Scientist: The binder covers a mostly helical patch on UDP-N-acetylenolpyruvoylglucosamine reductase from Oceanobacillus, where greasy side chains lie among lysines and arginines.

The target sequence is: MKISSDILTPRDGNLKRPSQTNNASFQNLVQTQSEQLKTQEFTQMVKQITEQGDKLSRYRSFRELVKFKRMVKGFLEKATSEGYLLEKKQSFGMQGSRQLSTVKIIDEKIAKLAEDLMDEEKKTIDILGLIGEIKGLLVNIYT

The starting design, a 90-residue minibinder, is: GLDEIERALGKLALTADSPEDVIAGAPEIAREFREVAKEEGLSPEEIDELEEEVIRALREIFGGFNPENPELRAELNRAIRQFRRAVRNS

Predicted structure:
């Protein structure tokens, strides 16, 4: 009677579920590591942008400005592809988006940076201040 | 004045998305150069010095893209020759 009852019970489901539990735990672990890797990539990009910003503030050349702008633009493109920002086409049709405002502000600050670089009365500290504002906006996108 | 040429170069640096955009922008820089040279009454020596500065700026903007295609360098050199001709015809 006990042997027949044990054979007929659906308790094998408990032993089958460790595989499903392990898959759920594995998927959760992979998701977490994927998010950490993305954060590390954005953090590394901000570090590189900061280093380029230091060169730009020291040399104040068109070469360093173009490099700085390309790094910021590459950051924004990657943030769009990873879902932190809306695509430009969708942004055109969406009003009042905070992400649209952030990208617009970054663009305006880069334009002002170019103007200030050509202004002999702007000091290195003024240039670094504006770069710091851009950096803060970039960090806010992925954090 | 000379600020107009600097603003045109800065605008090119900001709006260019590729080395090809820099090459395509050289004619507008040449037009701004000719207008400034006429308005300011620059001497031949002043024109030569400004021309050298503008060409260096164009090469700096182009170099910021770190282009690896040697044909793009040849295209830039052609655009610079066209720039020089446009400046001399003012």

How do the two meet?

Colleague: Every structure and outcome we discuss is computed, and none is measured. One stretch of target helix presents the hydrophobic F62 and V66 alongside the positively charged R63, K69, R70 and K73, and another contributes I110, A111, A114 and M118. The binder meets this surface with its first helix, the loop after it and its third helix. We compare each step with the parent sequence, meaning the best design up to that point.

Scientist: What comes of I to L at position 61, in the binder's third helix?

Colleague: That variant is expected to be a much weaker binder. I61 rests against the target's F62 and V66, whereas with leucine the binder has no reliable placement. The two side chains are equally large and similarly greasy, so the fit probably depends on shape, with isoleucine branching closer to the backbone.

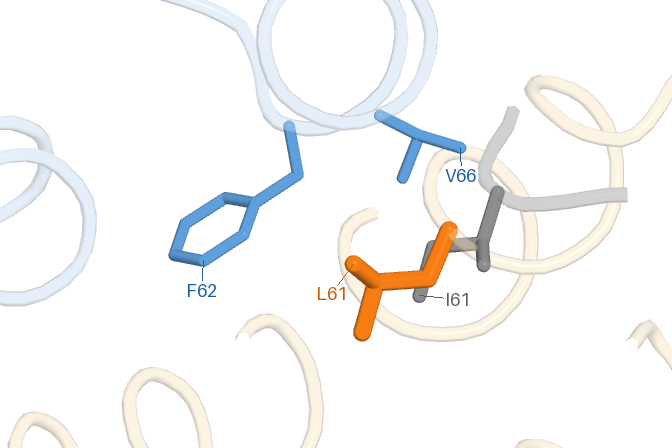
I to L at position 61 beside target F62 and V66, with the old side chain gray, the new one orange and target residues blue. These views use one predicted model apiece and draw its polar contacts as dashes; the discussion ignores those that don't recur across predictions.

Scientist: And D to N at position 17, in the binder's loop?

Colleague: A far weaker binder is predicted. D17 forms a salt bridge with the target's K73, and the asparagine variant has no trustworthy docked position. Asparagine keeps the shape but drops the charge, which may matter beside such a positive surface.

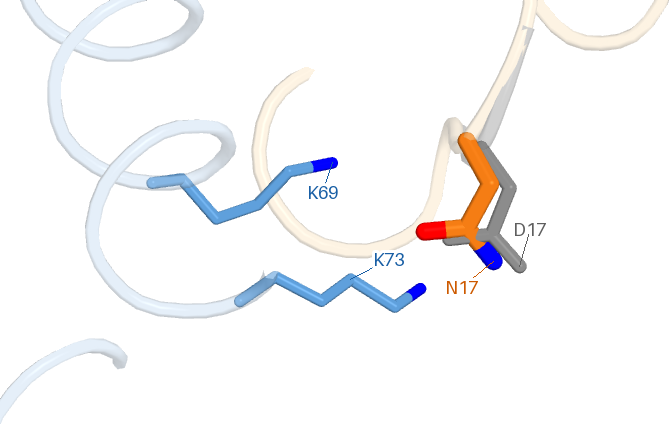
D to N at position 17, laid onto the earlier design's pose, with target K69 and K73.

Scientist: Back in the third helix, how does F to L at position 65 fare?

Colleague: We expect a weaker binder. F65 lies against the target's V66 and R70, and makes a backbone hydrogen bond to R70. Leucine keeps only the contact with V66. A broad aromatic ring suits the long side chain of arginine, and leucine seems too small to take its place.

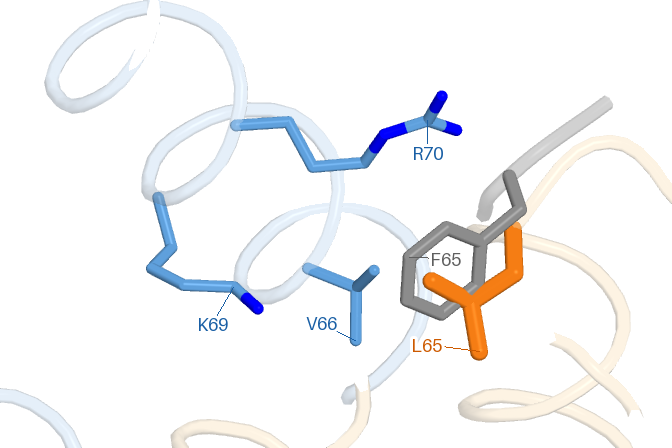
F to L at position 65, with target V66, K69 and R70.

Scientist: Suppose the replacement is E to K at position 60, in the same helix.

Colleague: The expectation is a weaker binder. E60 sits against the target's F62 and R63, and with lysine the arrangement of the complex becomes uncertain. Putting a positive charge next to an arginine plausibly causes repulsion.

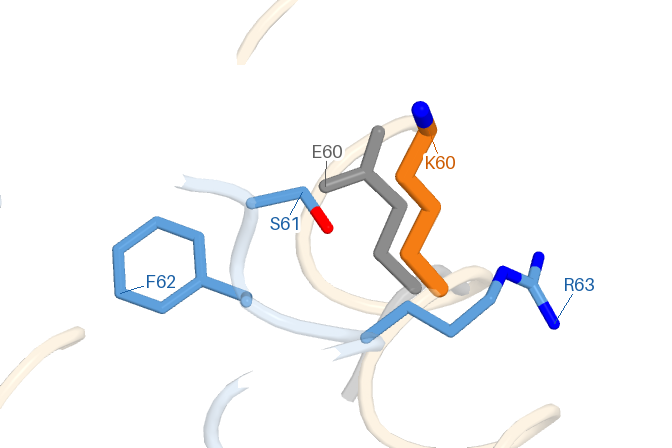
E to K at position 60, laid onto the earlier design's pose, with target S61, F62 and R63.

Scientist: What about E to Q at position 60?

Colleague: This too is expected to be a weaker binder. Glutamine could in principle lie against target F62 and R63 as glutamate does, yet no dependable binding position emerges. Since a neutral look-alike also falls short, repulsion cannot be the whole story, and the negative charge itself appears useful.

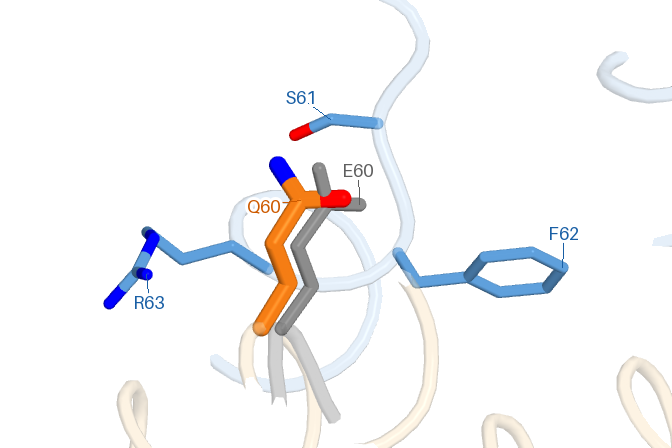
E to Q at position 60, laid onto the earlier design's pose, with target S61, F62 and R63.

Scientist: In the binder's first helix, what does L to E at position 9 do?

Colleague: It gives what is predicted to be a much weaker binder. L9 leans on the target's F62, and the glutamate variant cannot be placed with confidence. Covering an aromatic ring with a carboxylate probably costs hydration while giving up hydrophobic contact.

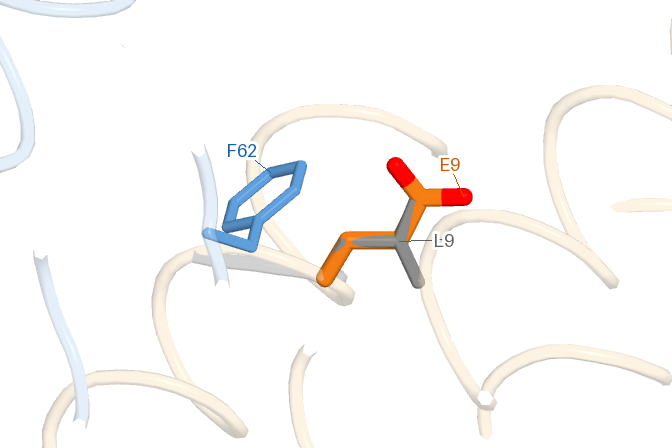
L to E at position 9, laid onto the earlier design's pose, with target F62.

Scientist: And L to Y at position 9?

Colleague: Again, a far weaker binder is expected. Leucine's contact with target F62 gives way to an unsettled complex. Tyrosine can pair with aromatic rings, but it is bulkier and has a polar tip. Together with the glutamate result, that suggests this spot prefers a medium-sized, purely nonpolar side chain.

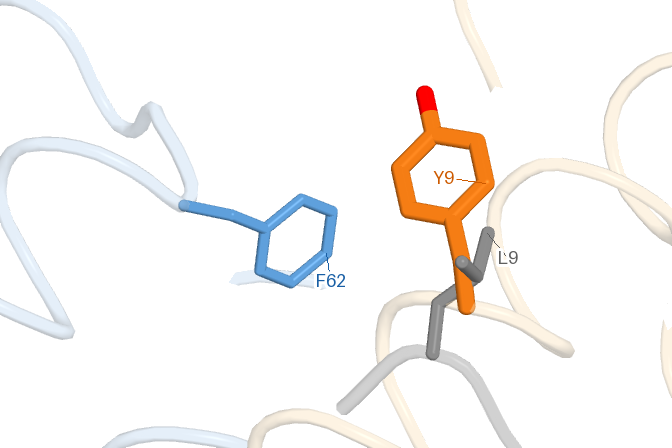
L to Y at position 9, with target F62.

Scientist: How does the binder respond to E to P at position 60?

Colleague: It is expected to be a much weaker binder. No clear docking arrangement replaces the one with E60 against target F62 and R63. Proline removes the charge and also lacks the backbone NH that a helix needs, so it may distort the third helix as well.

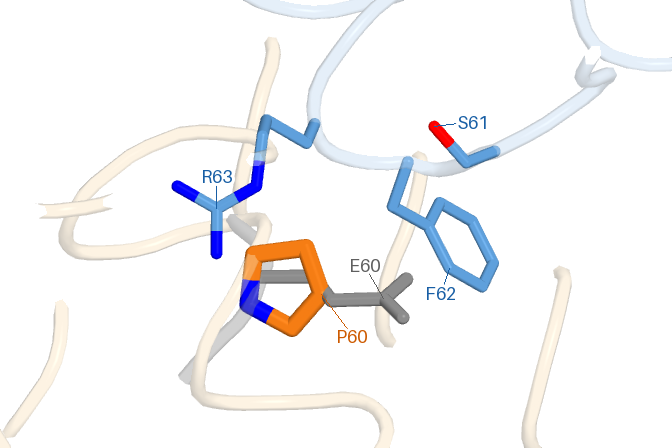
E to P at position 60, laid onto the earlier design's pose, with target S61, F62 and R63.

Scientist: Take A to P at position 57, about a turn earlier.

Colleague: The prediction is a far weaker binder. A57 puts its methyl group against the target's F62, while the proline variant has no convincing position on the target. Alanine favors a helix and proline tends to kink one, so I suspect a disturbed backbone.

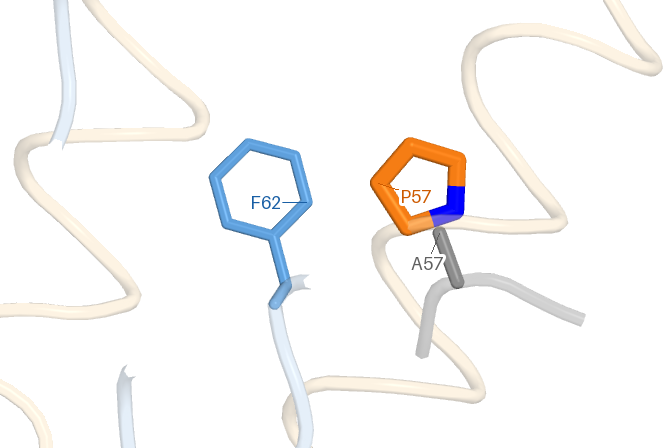
A to P at position 57, with target F62.

Scientist: What happens with F to E at position 65?

Colleague: That is predicted to be a much weaker binder. F65 covers target V66 and R70, and with glutamate the binder's location is in doubt. An acid might seem a natural partner for R70, but it offers little to V66. Considering leucine too, I infer that this position needs a large nonpolar surface.

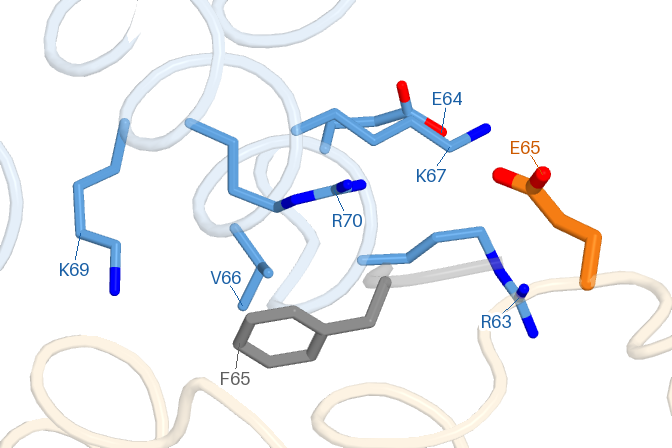
F to E at position 65, laid onto the earlier design's pose, with target R63, E64, V66, K67, K69 and R70.

Scientist: Returning to the loop, what of D to Q at position 17?

Colleague: We expect a far weaker binder. Glutamine cannot form aspartate's salt bridge to target K73, and the complex is poorly defined. Both neutral amides fare badly, so this parent sequence seems to need aspartate's charge, or perhaps the way it shapes the loop.

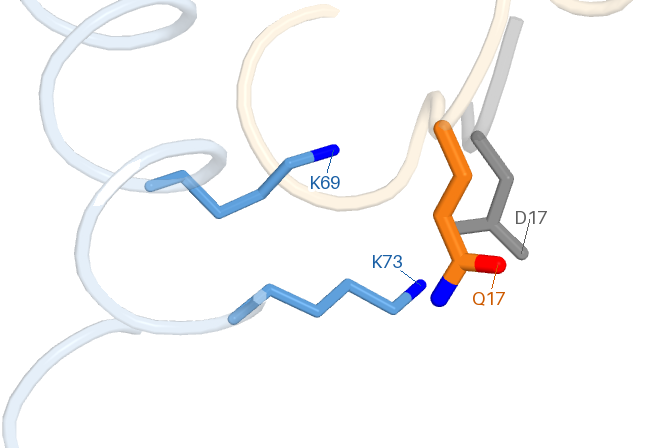
D to Q at position 17, laid onto the earlier design's pose, with target K69 and K73.

Scientist: What does the step from G to A at position 10, in the first helix, bring?

Colleague: The variant is expected to be a much stronger binder, and it becomes the parent sequence. G10 only grazes the target's F62 and M118, whereas A10 settles against M118. The added methyl probably fills a small gap, and alanine may also steady the helix. Meanwhile, the salt bridge from binder D17 to target K73 disappears, so that bridge alone may not explain the earlier results at position 17.

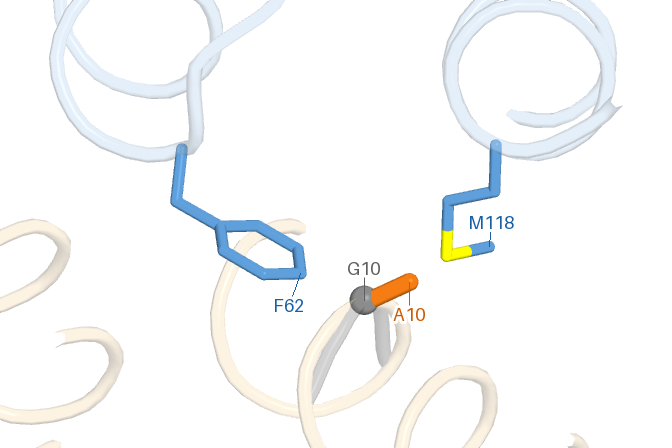
G to A at position 10, with target F62 and M118.

Scientist: With A10 carried forward, what about E to L at position 60?

Colleague: A much weaker binder is the prediction. In this parent sequence E60 lies against target R63, and leucine leaves the binder without a reliable placement. Leucine is comfortable in helices, so the likelier cause is the one shared by every replacement here, the loss of negative charge beside that arginine.

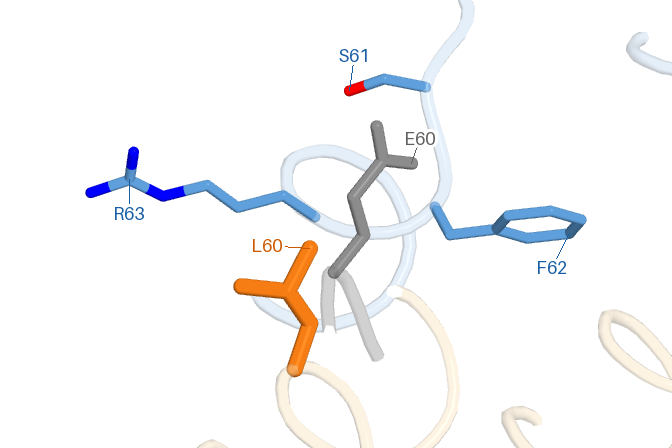
E to L at position 60, with target S61, F62 and R63.

Scientist: And T to E at position 15, at the end of the first helix?

Colleague: It is expected to be about as strong a binder, so the parent sequence keeps threonine. T15 just brushes the target's K69, and E15 makes no lasting contact with the target. Elsewhere, binder D17 regains its salt bridge to target K73, while binder L14 loses touch with target I110. Those shifts may offset each other, or both may matter little.

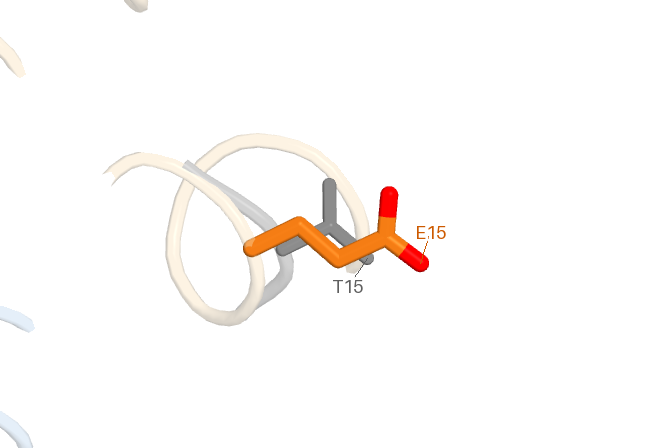
T to E at position 15, with no target residue close enough to be drawn.

Scientist: How does G to E at position 63, in the binder's third helix, turn out?

Colleague: We expect a stronger binder, and E63 joins A10 in the parent sequence. The contacts do not explain the gain. Both glycine and glutamate only skim the target's R63, and binder L14 loses its backbone hydrogen bond to target K69. Glutamate might help through longer-range attraction to the positive patch, or by favoring the helix more than glycine does.

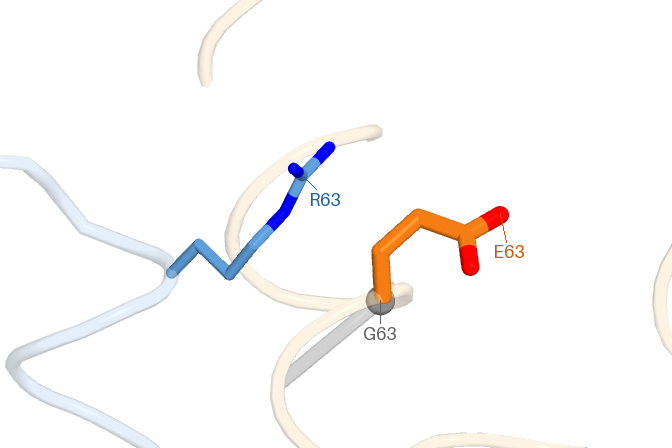
G to E at binder position 63, with target R63.

Scientist: What follows from E to D at position 28, in the binder's second helix?

Colleague: The binder is predicted to be neither stronger nor weaker to any real degree, and E28 stays. Neither side chain makes sustained contact with the target. Shortening it while keeping the charge presumably leaves the interface undisturbed.

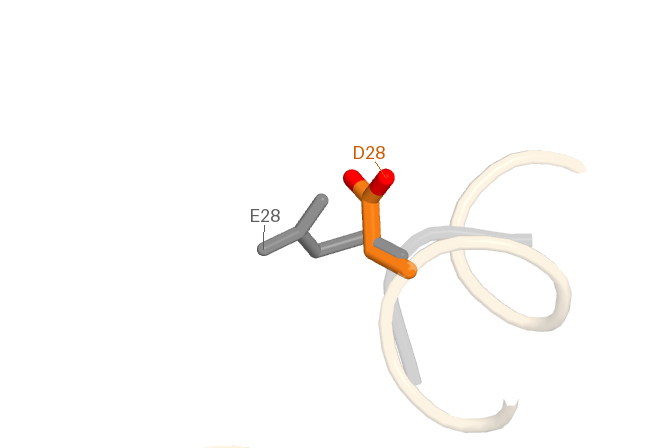
E to D at position 28, with no target residue close enough to be drawn.

Scientist: Consider A to G at position 57.

Colleague: This one is expected to be a weaker binder. Alanine nestles against target F62, which glycine hardly reaches. Binder E63 now rests on target R63, but binder G64 loses its backbone hydrogen bond to target R70. With both glycine and proline faring worse, alanine probably serves as a small hydrophobic contact that also supports the helix.

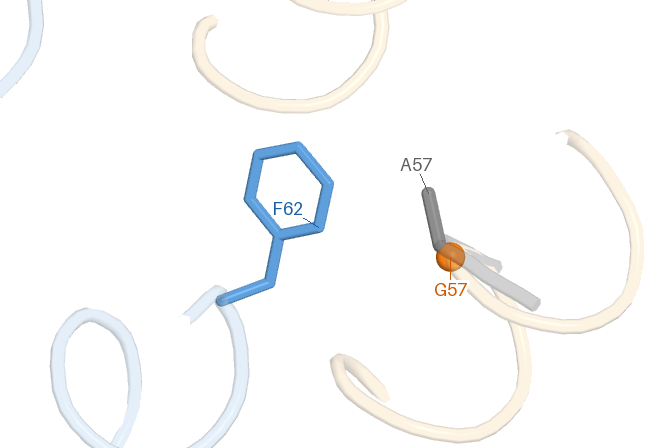
A to G at position 57, with target F62.

Scientist: And I to F at position 61?

Colleague: A far weaker binder is expected. Isoleucine fits against target F62 and V66, while phenylalanine yields no credible docking arrangement. The ring may simply be too large. As with leucine, being hydrophobic does not seem sufficient without the matching shape.

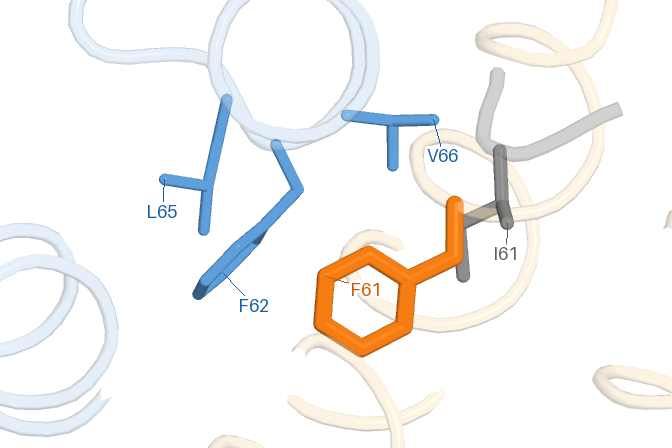
I to F at position 61, with target F62, L65 and V66.

Scientist: Which design comes out best overall?

Colleague: The one carrying G to A at position 10 and G to E at position 63. It is expected to be a much stronger binder than the starting design, and its interface is modelled with confidence.

Its sequence is: GLDEIERALAKLALTADSPEDVIAGAPEIAREFREVAKEEGLSPEEIDELEEEVIRALREIFEGFNPENPELRAELNRAIRQFRRAVRNS

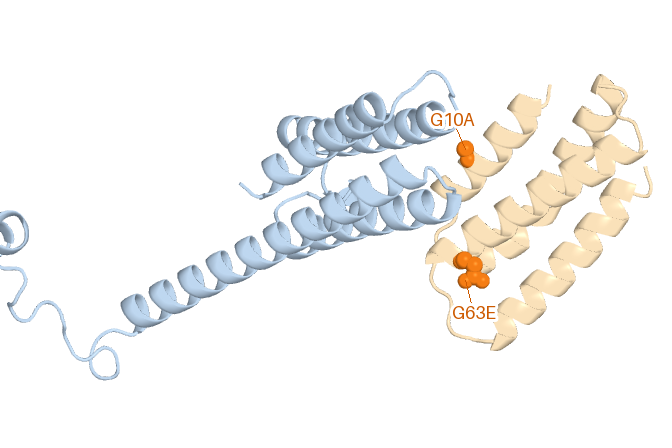
The whole final complex, with the target pale blue, the binder pale orange and the side chains that differ from the start as orange spheres.

Scientist: So what does this target want from a binder?

Colleague: The predictions favor a closely fitted, largely nonpolar cover for the target's F62, supplied by the binder's L9, A13, A57, E60 and I61. They prefer leucine at 9, alanine at 57 and isoleucine at 61, which also meets target V66. Position 65 does best with an aromatic ring across target V66 and R70. Alanine at 10 meets target M118, as does binder E6, while binder L14 lies against target L65, A111 and A114. Backbone hydrogen bonds run from binder A13 and A16 to target K69, and from binder G64 and F65 to target R70, though replacements at 6, 13, 14, 16 and 64 remain unexplored.

Near the target's R63, the predictions favor glutamate at binder positions 60 and 63. They also prefer aspartate to a neutral amide at 17, although the best design lacks its salt bridge. They argue against proline at 57 or 60, glycine at 10, 57 or 63, acids at the hydrophobic positions 9 and 65, and larger rings at 9 and 61. Even a swap between similar greasy side chains is best treated with caution where the binder meets the target's F62 and V66.